Mutating a nanobody against a TusA family sulfurtransferase

The target is a sulfurtransferase TusA family protein from a Gammaproteobacteria bacterium.

Target sequence: MNPDKNTLDTIGLLCPIPLIRAQDFVRELAPGTKFLLLASDPGVYYDIPAWCRMHGHELVSVEETQSECVIQMWIQTANKA

Starting nanobody, numbered sequentially along the chain: EVQLVESGGGLVQPGGSLRLSCAASGRIDEIIDGGWYRQAPGKGRELVAGIGAGGSPIGYADSVKGRFTISRDNAKNTLYLQMNSLRPEDTAVYYCAFLLLFRDSGTRRLYEYWGQGTLVTVSS

Every structure and every effect on binding described here is a computed prediction, not a measurement.

1. The first variant is D33L/P57I/L110I. In the starting nanobody, Asp33 of CDR1 forms a salt bridge with target Arg53, Pro57 of CDR2 rests on target Ala50 and Met54, and Leu110 of CDR3 lies against target Tyr45 and Val62. The variant ranks lower, so the starting design remains the incumbent. No reliable binding geometry emerges. Leucine cannot pair with arginine's charge, which makes D33L a plausible cause, though the other mutations may contribute.

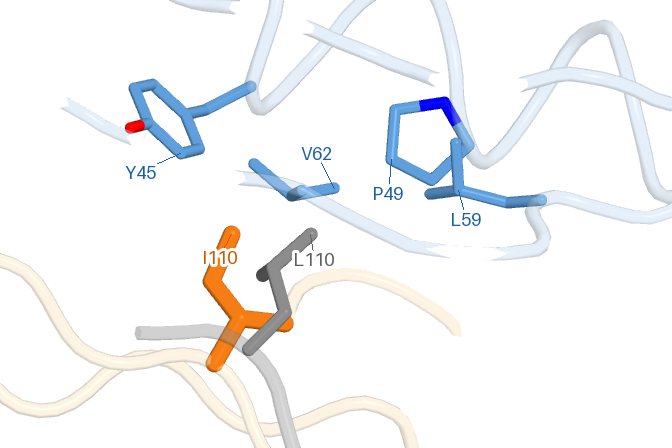
L110I near target Tyr45, Pro49 and Val62, with the variant overlaid on the earlier pose and the old side chain in gray, the new in orange and target residues in blue. Throughout, dashed lines are the polar contacts of just the one model drawn; only those that persist from model to model count as bonds in the text.

2. I32T/S105G/R108N alters CDR1 and CDR3. Ile32 sits against target Tyr46 and Pro49, Ser105 has a backbone hydrogen bond with target Gln66, and Arg108 leans on target Tyr45 while forming a salt bridge with target Glu64. It ranks lower than the incumbent and cannot be placed with confidence. Threonine and asparagine offer less nonpolar surface than the residues they replace, so they may cover the target's tyrosines poorly.

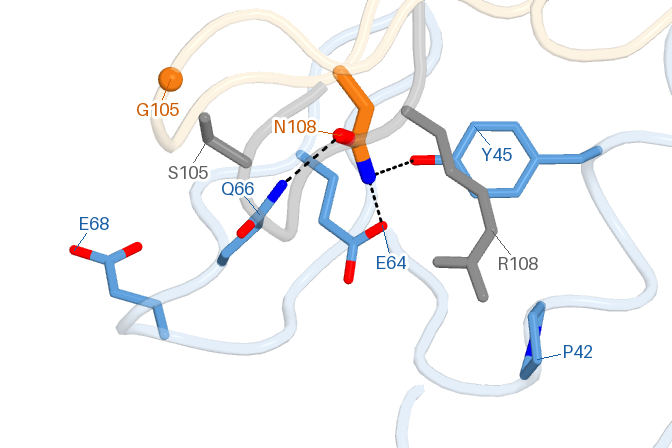
R108N and S105G, with target residues including Tyr45, Glu64 and Gln66.

3. In I32L/D33S/R108Y, the mutations fall on Ile32, which meets target Tyr46 and Pro49, and on Asp33 and Arg108, the salt-bridge partners of target Arg53 and Glu64 respectively. The result is a lower rank, with an uncertain docking. Neither serine nor tyrosine can maintain a salt bridge, but that possible cost cannot be separated from the change of shape at position 32.

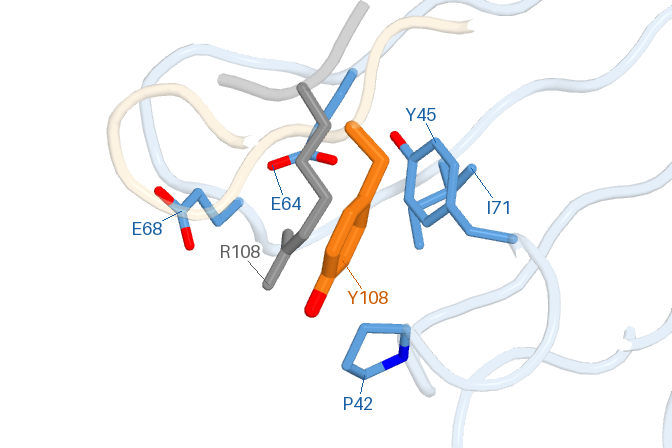
R108Y overlaid on the earlier pose, near target Pro42, Tyr45 and Glu64.

4. G34M/P57I/R103T changes a residue in each CDR. Gly34 only grazes target Arg53, Pro57 rests on target Ala50 and Met54, and Arg103 has no lasting contact. This variant ranks far higher and becomes the incumbent, carrying all three mutations forward. None of the new side chains holds a steady contact, yet the interface changes around them. Binder Ile32 now reaches target Tyr45, framework Tyr37 hydrogen-bonds to target Arg53, and framework Leu47 meets target Met54, while binder Thr107 leaves target Glu64. The benefit therefore looks indirect: replacing a glycine and a proline may reshape the backbone and seat the nanobody better on the target's helical surface. No single mutation can be given the credit.

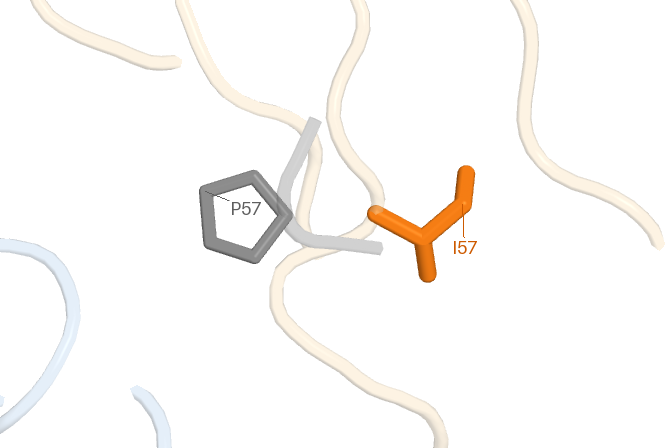
P57I, with the old binder overlaid on the new pose and no target residue near enough to draw.

5. T107W/R108Y puts neighboring aromatic residues into CDR3. In the incumbent, Thr107 touches target Glu63, and Arg108 holds target Glu64 through packing, a salt bridge and a hydrogen bond between backbones. The pair ranks far lower, and the model finds no convincing complex. Bulky rings may be hard to fit where the loop runs so close to the target's strand.

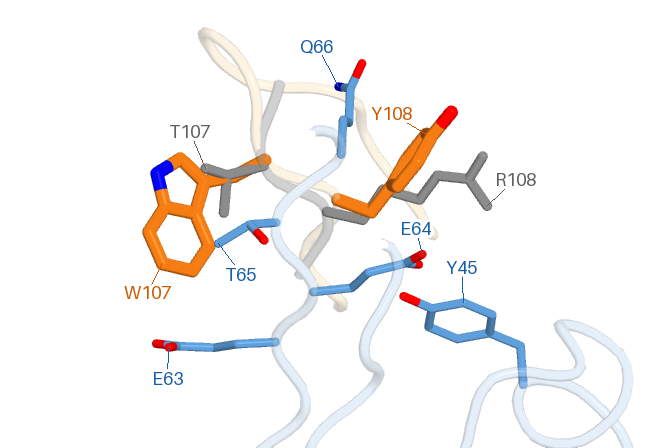
R108Y and T107W, with target Tyr45 and the stretch from Glu63 to Gln66.

6. S105G/R108I/Y111E also lies within CDR3. Ser105 and Tyr111 have no persistent partner at this stage, whereas Arg108 still engages target Glu64. Ranking higher, this variant takes over as the incumbent with all three mutations. Ile108 keeps the backbone hydrogen bond and nestles against target Tyr45, Glu64 and Gln66, while Gly105 and Glu111 make no steady contact. The gain comes despite the loss of the salt bridge at 108 and of another between binder Arg109 and target Glu63. A beta-branched side chain favors an extended backbone, so isoleucine may suit this strand-like pairing, although the other mutations could help through loop shape or charge.

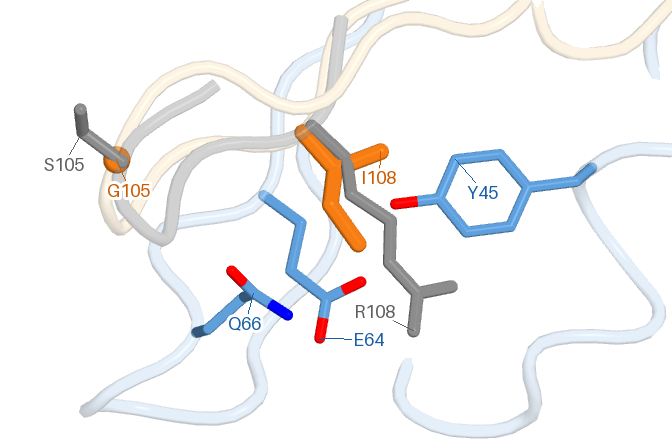
R108I and S105G beside target Tyr45, Glu64 and Gln66.

7. Next comes M34Y/T107R/I108L. Met34 brushes target Arg53, Thr107 skims target Glu63, Glu64 and Gln66, and Ile108 fits against target Tyr45, Glu64 and Gln66. The variant ranks far lower. Tyr34 remains marginal, and Arg107 gains a salt bridge with target Glu63 and a contact with target Thr65. Leu108 keeps the backbone bond but no longer reaches Gln66. Elsewhere, binder Ile32 loses target Tyr45, binder Ile58 loses target Met54, and binder Leu110 loses its backbone hydrogen bond with target Val62. The added charge pair apparently cannot make up for a looser fit across the site.

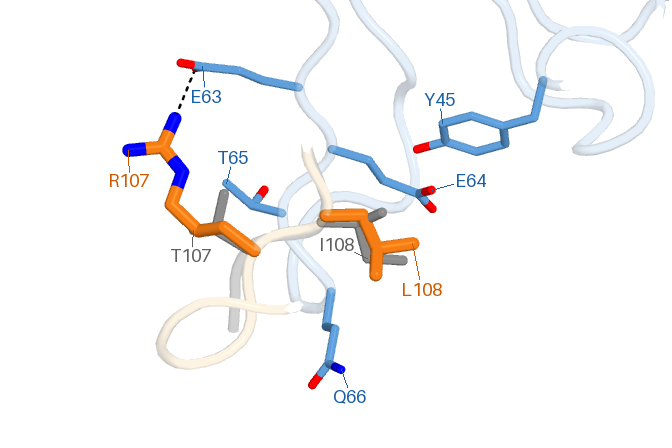
I108L and T107R, shown with target Tyr45 and Glu63 through Gln66.

8. L101D/T103N/G106N makes CDR3 more polar. Leu101 lies on target Tyr45, Thr103 is at the fringe of target Gln66, and Gly106 bonds to Gln66 backbone to backbone. It ranks far lower, with no dependable placement. Putting a carboxylate where leucine covered an aromatic ring is probably costly, and asparagine may also disturb the loop conformation that glycine allows at 106.

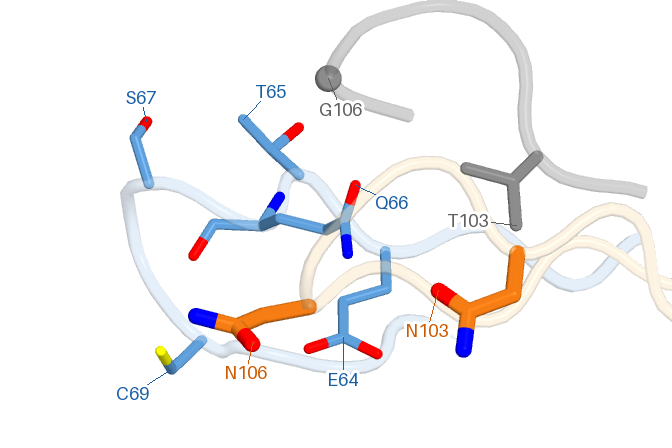
G106N and T103N overlaid on the earlier pose, near target Thr65, Gln66 and Ser67.

9. With D33G/G35E/T103G, an acidic side chain moves two positions along the binder. Asp33 is paired with target Arg53, Gly35 only just reaches that arginine, and Thr103 lightly touches target Gln66. Against the incumbent it ranks far lower. The nanobody shifts, with Glu35 taking up the Arg53 salt bridge and hydrogen-bonding to target Tyr46. Gly33 grazes Tyr46, and Gly103 has no stable partner. Binder Ile51 and Ile58 also pick up Tyr46, and binder Ser56 meets target Pro16. In exchange, the hydrogen bonds from binder Glu30 to Tyr46 and from binder Tyr37 to Arg53 disappear, as does the contact of binder Leu99 with target Pro49. A salt bridge to Arg53 seems insufficient when the surrounding geometry changes.

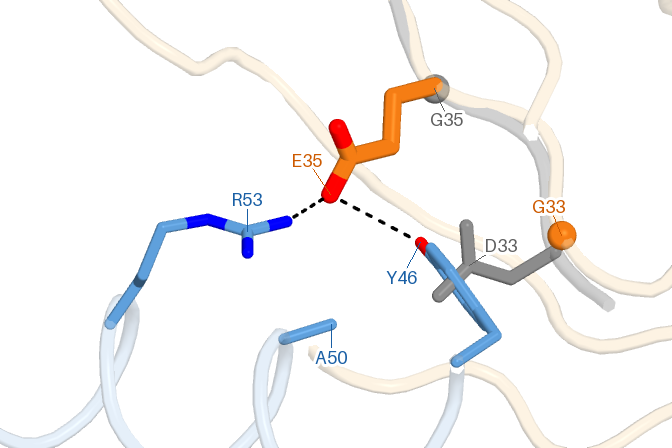
G35E and D33G with target Tyr46, Ala50 and Arg53, the old binder overlaid on the new pose.

10. G106A/I108A/L110K changes the CDR3 residues whose backbones pair with target Gln66, Glu64 and Val62, respectively. Ile108 and Leu110 also lie against target Tyr45. This combination ranks far lower, and its binding mode is unresolved. Alanine at 108 removes most of a hydrophobic side chain and lysine at 110 brings a charge to a nonpolar patch, either of which could undermine the pairing.

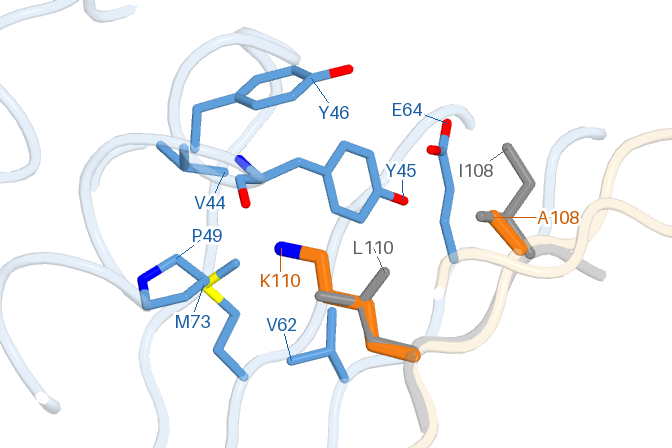
L110K and I108A overlaid on the earlier pose, among target residues including Tyr45, Val62 and Glu64.

11. D33L/L99P replaces Asp33, the partner of target Arg53, and CDR3 Leu99, which rests against target Pro49. A far lower rank follows, without a trustworthy model of the complex. The missing charge is again a suspect, and proline, which lacks a backbone NH, may distort the base of CDR3.

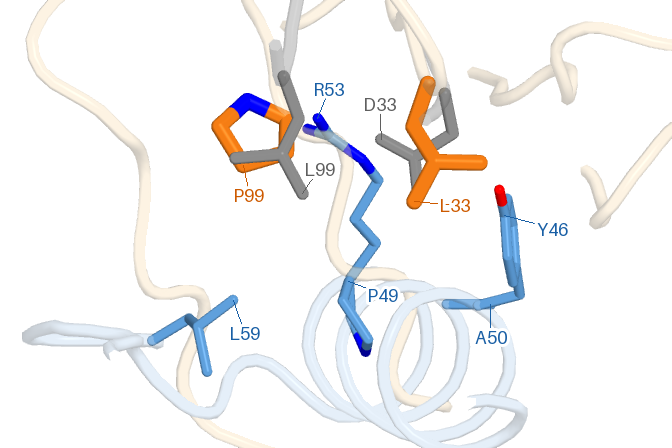
D33L and L99P overlaid on the earlier pose, near target Tyr46, Pro49 and Arg53.

12. I32L/G59E/L101M combines two hydrophobic exchanges with a new charge in CDR2. Ile32 spans target Tyr45 and Tyr46, Gly59 has a glancing contact with target Met54, and Leu101 covers Tyr45. The variant ranks far lower, and no well-defined pose results. The tyrosines may demand a particular side-chain shape, or glutamate may fit badly beside Met54, and there are no contacts to decide between these readings.

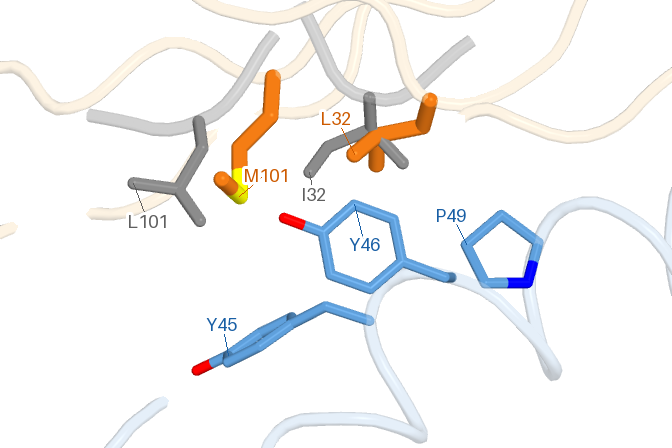
I32L and L101M with target Tyr45, Tyr46 and Pro49.

13. In I32W/M34E/A97Y, the original Ile32 sits on target Tyr45 and Tyr46, while Met34 and CDR3 Ala97 lie at the edge of target Arg53. It ranks far lower than the incumbent and cannot be docked reliably. Crowding by tryptophan or tyrosine is a reasonable guess, and an extra acid near Arg53 does not rescue the combination.

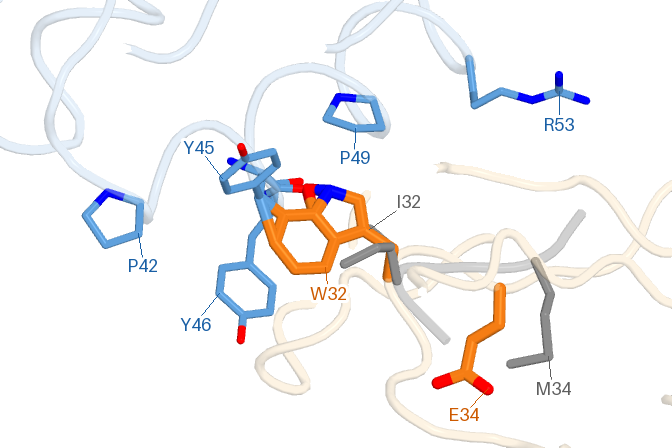
I32W and M34E, with target residues including Tyr45, Tyr46 and Arg53.

14. G52R/S56G is confined to CDR2, where neither Gly52 nor Ser56 has a sustained contact with the target. The variant ranks higher, and both mutations pass into the new incumbent. Arg52 merely brushes target Ala50, and Gly56 has no regular partner. The contacts do not explain the gain, though moving a glycine within the loop could alter its preferred shape.

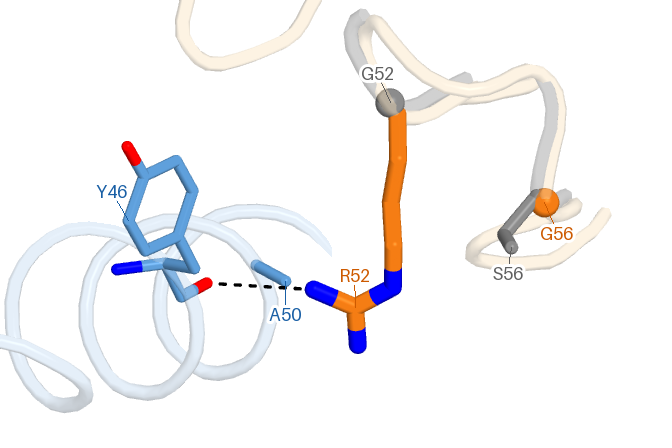
G52R and S56G near target Tyr46 and Ala50.

15. I32V/E112A shortens two side chains. Ile32 contacts target Tyr45 and Tyr46, and CDR3 Glu112 forms a salt bridge with target Arg53. Together the mutations rank far lower and leave the pose in doubt. Alanine removes a charge partner of Arg53 and valine offers the tyrosines less surface, so either or both may be responsible.

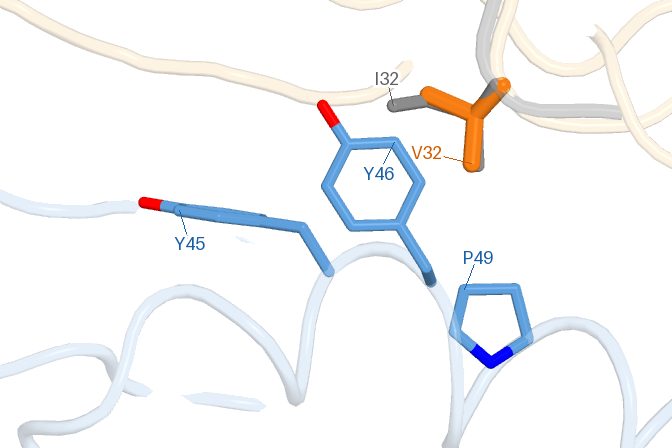
I32V overlaid on the earlier pose, beside target Tyr45, Tyr46 and Pro49.

16. R52K/L101F exchanges Arg52, which just reaches target Ala50, and Leu101, which lies on target Tyr45. This variant ranks lower, and the incumbent stands. Lys52 has no steady contact, while Phe101 still meets Tyr45. The ring may fit less well than leucine, or arginine may support CDR2 better than lysine, but such small contact changes leave the cause open.

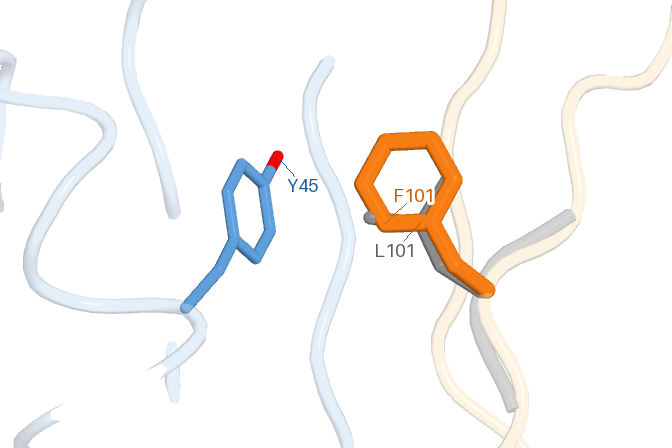
L101F next to target Tyr45.

The best design overall is variant 14, which carries G34M/G52R/S56G/P57I/R103T/S105G/R108I/Y111E. It ranks far higher than the starting nanobody, and its interface is predicted with confidence.

Final sequence: EVQLVESGGGLVQPGGSLRLSCAASGRIDEIIDMGWYRQAPGKGRELVAGIRAGGGIIGYADSVKGRFTISRDNAKNTLYLQMNSLRPEDTAVYYCAFLLLFTDGGTIRLEEYWGQGTLVTVSS

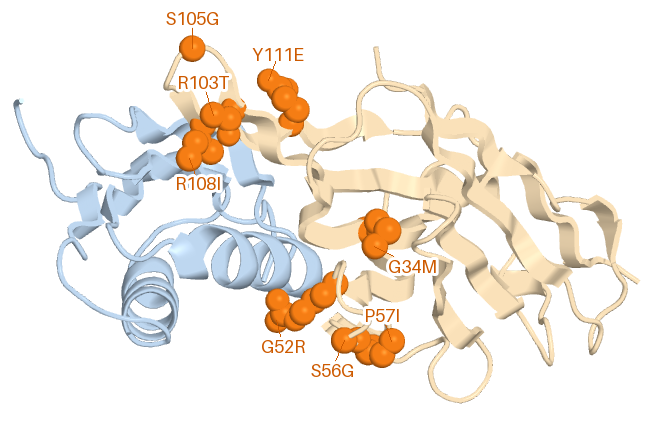
The whole final complex, with the target in pale blue, the binder in pale orange and side chains that differ from the start as orange spheres.

Against this target, the predictions favor aliphatic side chains over the nonpolar part of the site. Binder Ile32, Leu101, Ile108 and Leu110 gather around target Tyr45, and binder Leu99 covers target Pro49. Target Tyr46 takes a contact from binder Ile32 and a hydrogen bond from binder Glu30, while binder Leu47 and Ile58 meet target Met54. Around target Arg53 the favored partners are acidic or polar: binder Asp33 and Glu112 for salt bridges, and Tyr37 for a hydrogen bond.

Along the target's strand and the adjoining loop, the predictions favor backbone pairing of binder Gly106, Ile108 and Leu110 with target Gln66, Glu64 and Val62. Salt bridges to target Glu63 and Glu64 appear dispensable. Positions just outside the interface also deserve attention, since Ile108 is the only retained mutation with firm target contacts.

The predictions disfavor variants that replace Ile32, remove the acid at 33 or 112, put a charge at 101 or 110, or bring large rings into 107 and 108. Because every variant combines mutations, these are patterns across designs, and the effect of any one substitution remains an inference.